# Side-chain swaps in a minibinder against a four helix bundle protein

The target was a four helix bundle protein from Flavobacteriaceae.

Target sequence: MNYFSGHGAGRRSAFYFKAQEIRQLSRRISEYLIPDLSGLSENGSENKYIYYTGDIIRHTESLLSNISKAEDESIEESKMKYVSSVNSLTDRLYKNCENLEKVNSNGRDFLRILRHELNKFRKLHRVWKLSL

Starting minibinder sequence: DFDKLIKEYFKKFKKADKKGRKALVKEAKKELKKIVDPHQLDLSIALFFLDNAKEGDPEVVFEMFKQLLS

Computed backbone of the complex, before any changes:
């Protein structure tokens, strides 16, 4: 019948706004982790785990982009490519969280929360796909 | 408001002994559930503590975070 306001003329789905929450959590976790990961590189070069934090940020931006493209796309084949990309990005984010959890840091509890949110997001993806 | 309430509990948490901290955390979880969707509670707690983890007493902040999520 009607949708809740707050989205304005450029209306986005609840799935899109959930992805924004995941991006916010991911950004905050990365900001929390980066000082600890960068401070003690033995060879004075980048820590390998910093790549995982950078990937997390990049993947969450791509997540939002692909969701909006899928929602705006009228050509069914192109729409389904964006939908599939969202699933792949979610899996990559989940894997990056698992890799970062191997680092002995206080960030493990935060990363476990992010993985839990990503599992919820996978369930929402199935419903969202059908709504397109 | 979520931020105001959790800050008030944190002030009490800092002053409390171990037994009082457990009681405060139990009460805080109960009160926070009244104002935040249960499905969003862990996320909201995580975001709050991530914004505050490096300020004040970070070990005390992190201890409260862990107890709230346990």
């Amino acid at each position: 019948m009607n949708y809740f306001s707050g989205h304005g003329a450029g209306r986005r789905s609840a799935f899109y706004f959930k992805a924004q929450e995941i991006r916010q959590l991911s950004r905050r976790i990365s900001e929390y982790l980066i000082p600890d990961l960068s401070g003690l590189s033995e060879n004075g070069s980048e820590n390998k785990y910093i790549y995982y934090t950078g990937d997390i940020i990049r993947h969450t931006e791509s997540l939002l982009s692909n969701i909006s493209k899928a929602e705006d796309e009228s050509i069914e084949e192109s729409k389904m490519k964006y939908v599939s990309s969202v699933n792949s990005l979610t899996d990559r984010l989940y894997k990056n969280c698992e890799n970062l959890e191997k680092v002995n840091s206080n960030g493990r509890d935060f990363l476990r929360i992010l993985r839990h949110e990503l599992n919820k997001f996978r369930k929402l993806h199935r419903v969202w796909k059908l709504s397109l | 408001d979520f931020d105001k309430l959790i800050k008030e509990y944190f002030k009490k948490f800092k002053k409390a002994d171990k037994k009082g901290r457990k009681a405060l955390v139990k009460e805080a979880k109960k009160e926070l559930k009244k104002i935040v969707d249960p499905h969003q509670l862990d996320l909201s707690i995580a975001l709050f503590f991530l914004d505050n983890a490096k300020e004040g007493d970070p070990e005390v902040v992190f201890e409260m975070f862990k107890q709230l999520l346990s």

Binding was never measured, and every structure and outcome described here is a computed prediction.

## 1. A46E, K54D, K66G

The first mutant combined A46E, K54D and K66G, and was predicted to be very harmful. In the starting binder, Ala46 on helix 3 sat against target Phe110 and Ile113, loop residue Lys54 lay on target Tyr32, and Lys66 on helix 4 grazed target Asp109. The mutant could not be placed reliably on the target. A carboxylate forced against hydrophobic residues at position 46 was a plausible cause, although no swap was isolated.

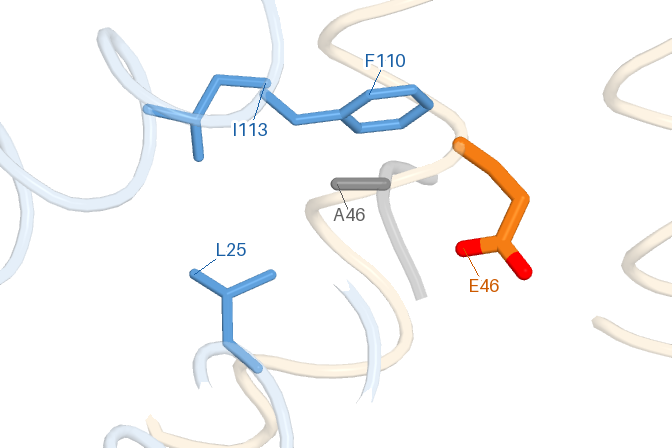
A46E laid onto the earlier design's pose near target Leu25, Phe110 and Ile113, with the old side chain gray, the new one orange and target residues blue. Dashes in these pictures mark polar contacts in a single prediction; the text goes by what most predictions agree on, which may be fewer bonds.

## 2. L43Y, F65L

With L43Y and F65L, the modelled interaction got much weaker than that of the starting design. Binder Leu43 had rested against target Glu21 and Leu25, and binder Phe65 against target Phe110 and Ile113. No dependable complex emerged. Tyrosine may have crowded the first site, or leucine may have covered too little of the second.

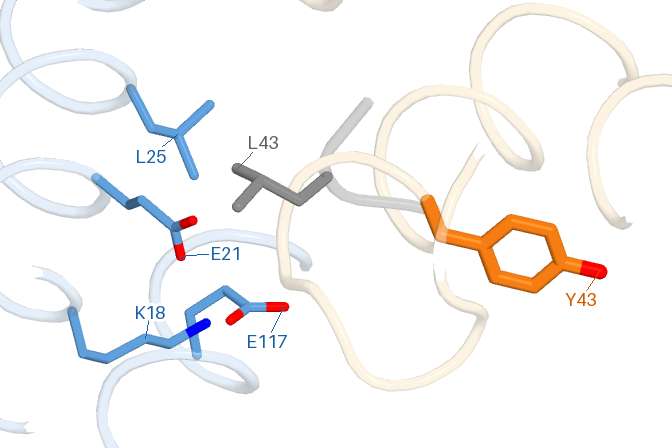
L43Y overlaid on the earlier pose, beside target Lys18, Glu21, Leu25 and Glu117.

## 3. F62M

The single swap F62M was predicted to be helpful, and this mutant became the best design so far. On binder helix 4, Phe62 had touched target Asn106 and Phe110, whereas Met62 kept only Phe110. The contacts alone did not explain the gain, though a flexible methionine may have fitted the target's ring more easily than a rigid phenylalanine.

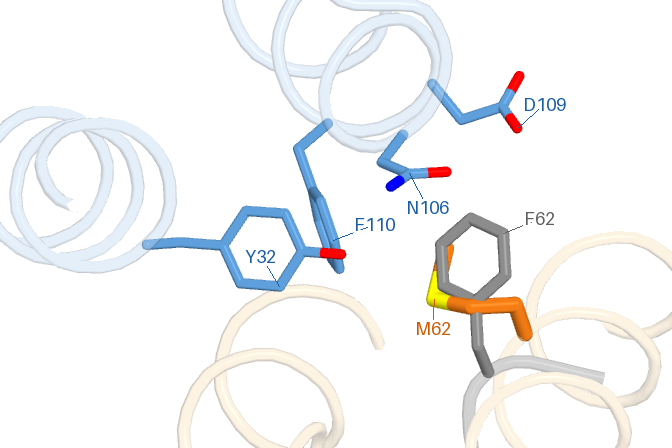
F62M among target Tyr32, Asn106, Asp109 and Phe110.

## 4. Q40R, L47D, L50R

Adding Q40R, L47D and L50R made the modelled interaction far weaker. Along binder helix 3, Gln40 had only brushed target Lys18 and Glu21, Leu47 had met target Gln24 and Leu25, and Leu50 had nestled among target Arg28, Ile29, Tyr32 and Phe110. The mutant found no convincing position. Burying a charge means stripping away its water, so the replacement of the leucines was the likelier problem.

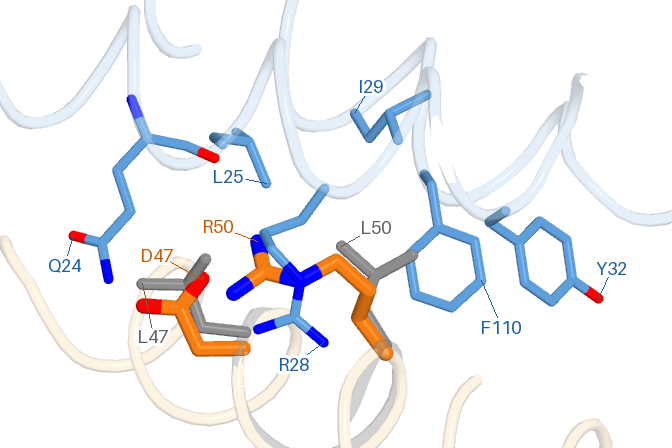
L50R and L47D on the earlier pose, with target Gln24, Leu25, Arg28, Ile29, Tyr32 and Phe110.

## 5. D42L, A46M, L50E

Together, D42L, A46M and L50E were predicted to do great harm. Binder Asp42 had been at the fringe of target Ile113, while binder Ala46 and Leu50 both lay against target Phe110. The mutant's placement was too uncertain to read contacts from. Extra bulk at 46 and a charge at 50 could each have disrupted this hydrophobic patch.

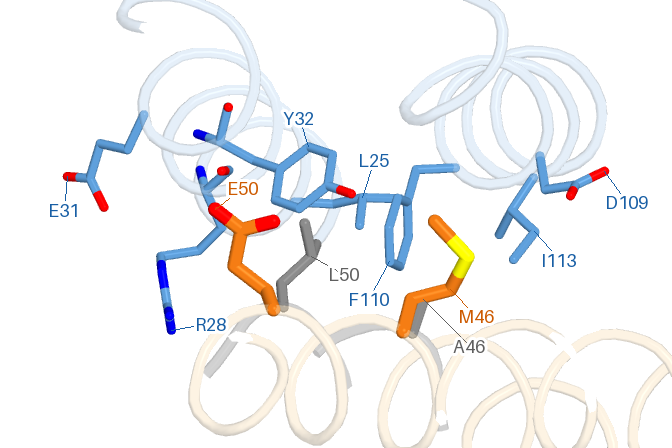
L50E and A46M superimposed on the earlier pose, near target Leu25, Arg28, Tyr32, Phe110 and Ile113.

## 6. L43V, L50R

The mutant carrying L43V and L50R had a much weaker modelled interaction, with no trustworthy arrangement of the two chains. Valine shortened the side chain facing target Glu21 and Leu25, and arginine brought a charge to the site by target Ile29, Tyr32 and Phe110. As in mutants 4 and 5, suspicion fell on a charge at binder position 50, again without a separate test.

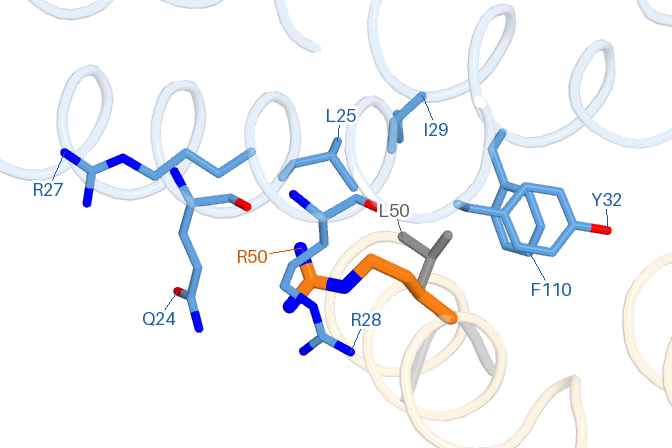
L50R set onto the earlier pose, among target Arg28, Ile29, Tyr32 and Phe110.

## 7. A46R

On its own, A46R was predicted to be very harmful. The methyl group of binder Ala46 had fitted against target Phe110 and Ile113, and with arginine there the binder had no well-defined place on the target. This position alone could therefore undo the modelled complex, though either size or charge might have been responsible.

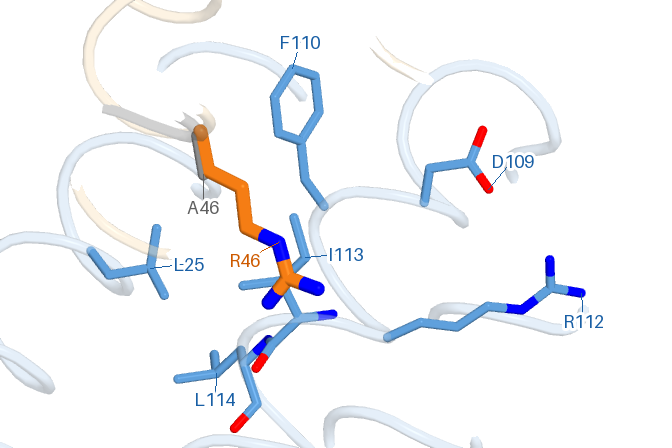
A46R laid over the earlier pose, near target Leu25, Phe110, Ile113 and Leu114.

## 8. L47M, L69I

With L47M and L69I, the modelled interaction got much stronger, and both swaps joined F62M in the best design so far. Binder Met47 kept leucine's contacts with target Gln24 and Leu25 and also reached Arg28. On helix 4, binder Ile69 stayed against target Ile113 and added Asp109. Both side chains remained hydrophobic while changing shape, which may have improved the fit, but the credit could not be divided between them.

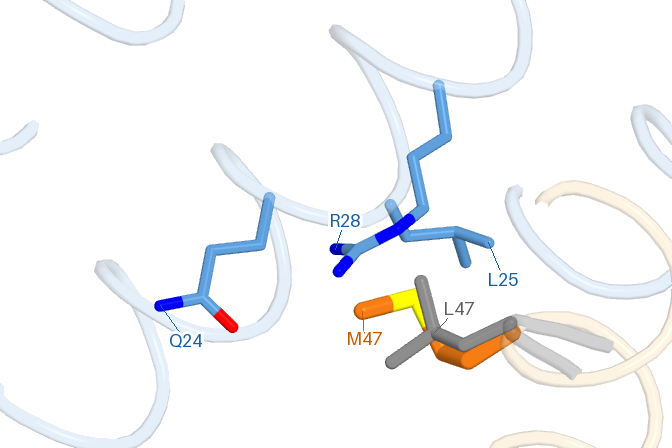
L47M beside target Gln24, Leu25 and Arg28.

## 9. A46M

Swapping in A46M weakened the modelled interaction greatly. Where binder Ala46 had tucked against target Phe110 and Ile113, methionine left no reliable complex. Methionine is uncharged and usually suits such neighbours, so this result and A46R together suggested that the site lacked room for a long side chain.

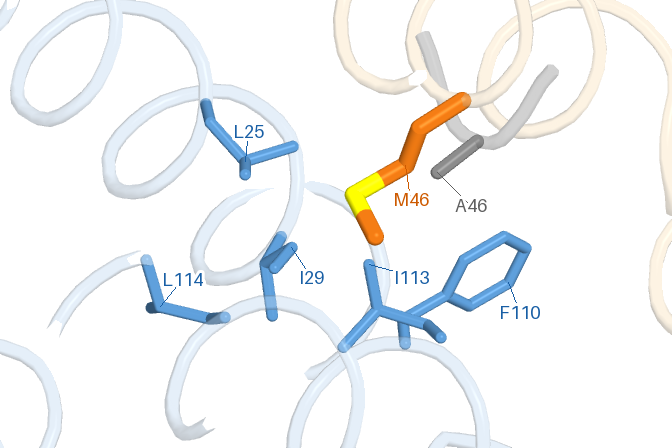
A46M with target Leu25, Ile29, Phe110, Ile113 and Leu114.

## 10. M47E

M47E was predicted to be strongly harmful. Binder Met47 had lain across target Gln24, Leu25 and Arg28, but Glu47 only skimmed Gln24 and Arg28, and binder Ala46 lost its contact with target Phe110. Although glutamate can pair with arginine, no salt bridge appeared. Nonpolar coverage around target Leu25 seemed to matter more than a complementary charge.

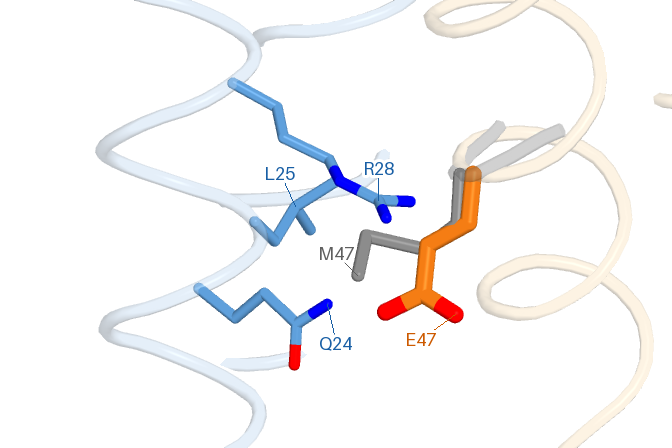
M47E facing target Gln24, Leu25 and Arg28.

## 11. F10K, H39D, D42L

The combination of F10K, H39D and D42L was predicted to be helpful, and all three swaps were carried into the best design so far. Binder position 10, on helix 1, had no lasting contact with the target before or after. On helix 3, Asp39 kept the backbone hydrogen bond that His39 had made to target Lys120, while Leu42 lightly touched target His116 as well as Ile113. An acid near the lysine, or a nonpolar group near the isoleucine, may have helped, but these small contact changes did not settle the cause.

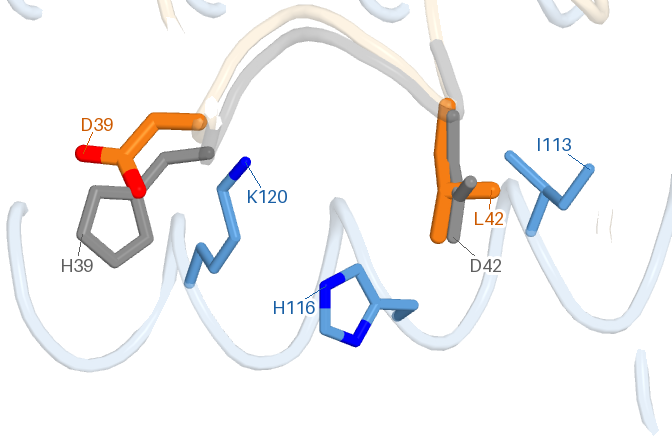
H39D and D42L near target Ile113, His116 and Lys120.

## 12. F2L, D39T, M47S

After F2L, D39T and M47S, the modelled interaction was far weaker, and the binder's position became uncertain. Binder Phe2, on helix 1, had made no consistent target contact, and Asp39 had bonded to target Lys120 through its backbone, which threonine could also do in principle. That left the small, polar Ser47 as the main suspect, since it could hardly span target Gln24, Leu25 and Arg28.

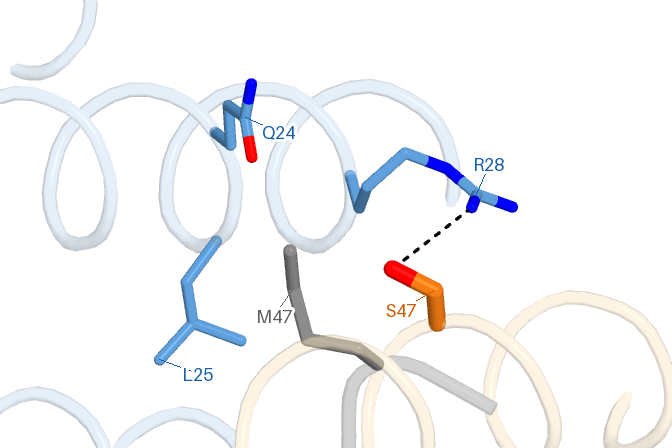
M47S alongside target Gln24, Leu25 and Arg28.

## 13. M47W, L50D, M62V

The swaps M47W, L50D and M62V were predicted to be very harmful as a set, yielding no credible complex. They put a bulky ring by target Gln24 and Leu25, a short acid in the site lined by target Ile29 and Tyr32, and a shorter side chain opposite target Phe110. Any could have contributed, though every mutant with a charge at binder position 50 had fared similarly.

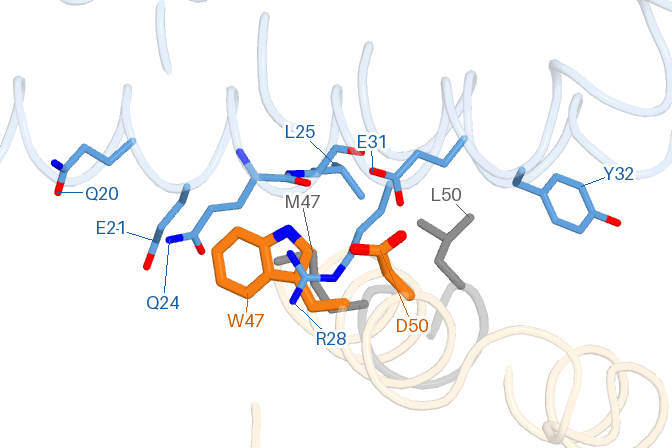
L50D and M47W placed on the earlier pose, near target Gln24, Leu25, Arg28 and Tyr32.

## 14. L43V

Taken alone, L43V was predicted to be harmless, but it brought no gain and was not kept. Binder Val43 still touched target Glu21 and traded Leu25 for Glu117, while binder Gln40 lost a hydrogen bond to target Lys18. This tolerance pointed to L50R as the damaging swap in mutant 6, although the surrounding sequence had since changed.

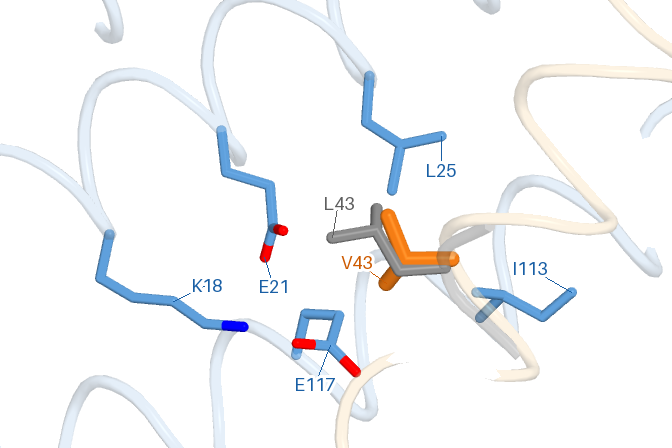
L43V among target Lys18, Glu21, Leu25, Ile113 and Glu117.

## 15. D39M, Q40S

Pairing D39M with Q40S made the modelled interaction weaker. Binder Met39 retained the backbone hydrogen bond to target Lys120 and reached Leu124, and binder Leu42 settled more closely against target Ile113 and His116. However, Gln40 in the best design so far had hydrogen-bonded to target Lys18 and Glu21, and the shorter Ser40 made no stable contact. Losing those bonds, or the charge at 39, apparently outweighed the added packing.

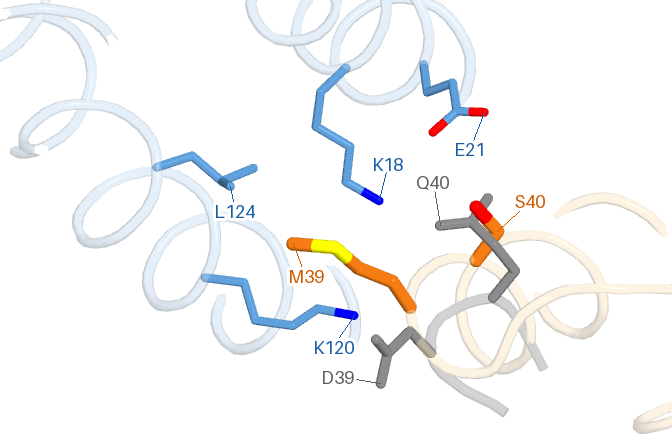
D39M and Q40S with target Lys18, Glu21, Lys120 and Leu124.

## 16. F65Y

F65Y was predicted to be harmful. Binder Phe65 had covered target Asp109, Phe110 and Ile113. Tyr65 gained a hydrogen bond to the backbone of Asp109 but lost contact with Ile113. Accommodating the hydroxyl may have drawn the ring away from a hydrophobic contact worth more than the new bond.

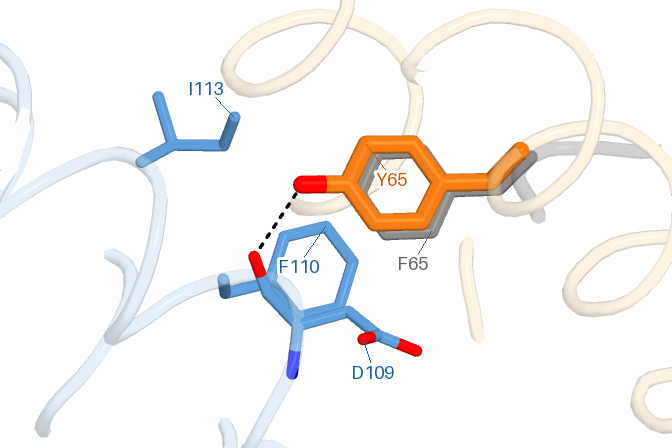
F65Y beside target Asp109, Phe110 and Ile113.

## 17. K54I, I69N

With K54I and I69N, the modelled interaction got much weaker. In the binder's loop, Ile54 lost only the glancing contact that Lys54 had with target Pro35. Binder Asn69 hydrogen-bonded to target Asp109 but gave up isoleucine's packing against Asp109 and Ile113. Binder Met62 and Phe65 also parted from target Phe110 and Ile113, respectively, while binder Leu68 met Phe110 and Leu42 pressed closer to Ile113 and His116. The polar residue at 69 probably unsettled helix 4, though it was not tested alone.

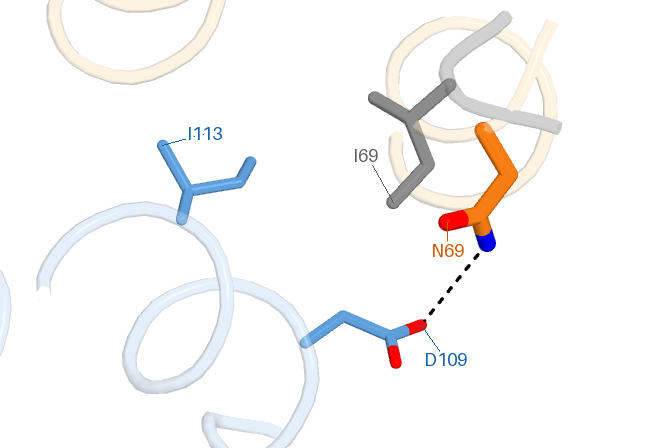
I69N next to target Asp109 and Ile113.

## The final design and what the target wants

Mutant 11 was the best overall. It carried F10K, H39D, D42L, L47M, F62M and L69I, and its confidently modelled interaction was predicted to be much stronger than that of the starting design.

Final sequence: DFDKLIKEYKKKFKKADKKGRKALVKEAKKELKKIVDPDQLLLSIAMFFLDNAKEGDPEVVMEMFKQLIS

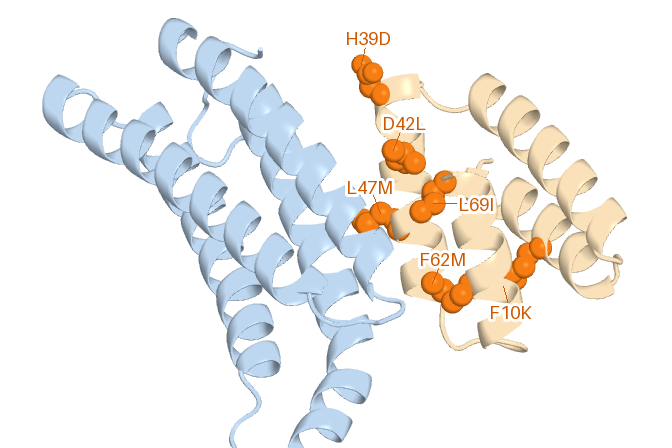
The final complex, with the target pale blue, the binder pale orange and side chains that differ from the start as orange spheres.

The predictions favored a hydrophobic face on binder helices 3 and 4, covering target Leu25, Ile29, Tyr32, Phe110 and Ile113. On helix 3, this meant a small alanine at 46, a flexible methionine at 47 and leucine at 50, with Phe49 also against target Phe110 and either leucine or valine at 43. On helix 4, the preferred set was Met62, Phe65 and Ile69.

Polar contacts bordered this face. Binder Gln40 hydrogen-bonded to target Lys18 and Glu21, binder Asp51 formed a salt bridge with target Arg28, and the backbone of binder Asp39 bonded to target Lys120.

The predictions argued most directly against long side chains at 46, an acid at 47 and tyrosine at 65. Combined swaps also cautioned against a charge at 50, serine at 40 or 47, and asparagine at 69. Where a mutant gained a hydrogen bond at the expense of packing against target Ile113, the predictions favored keeping the packing.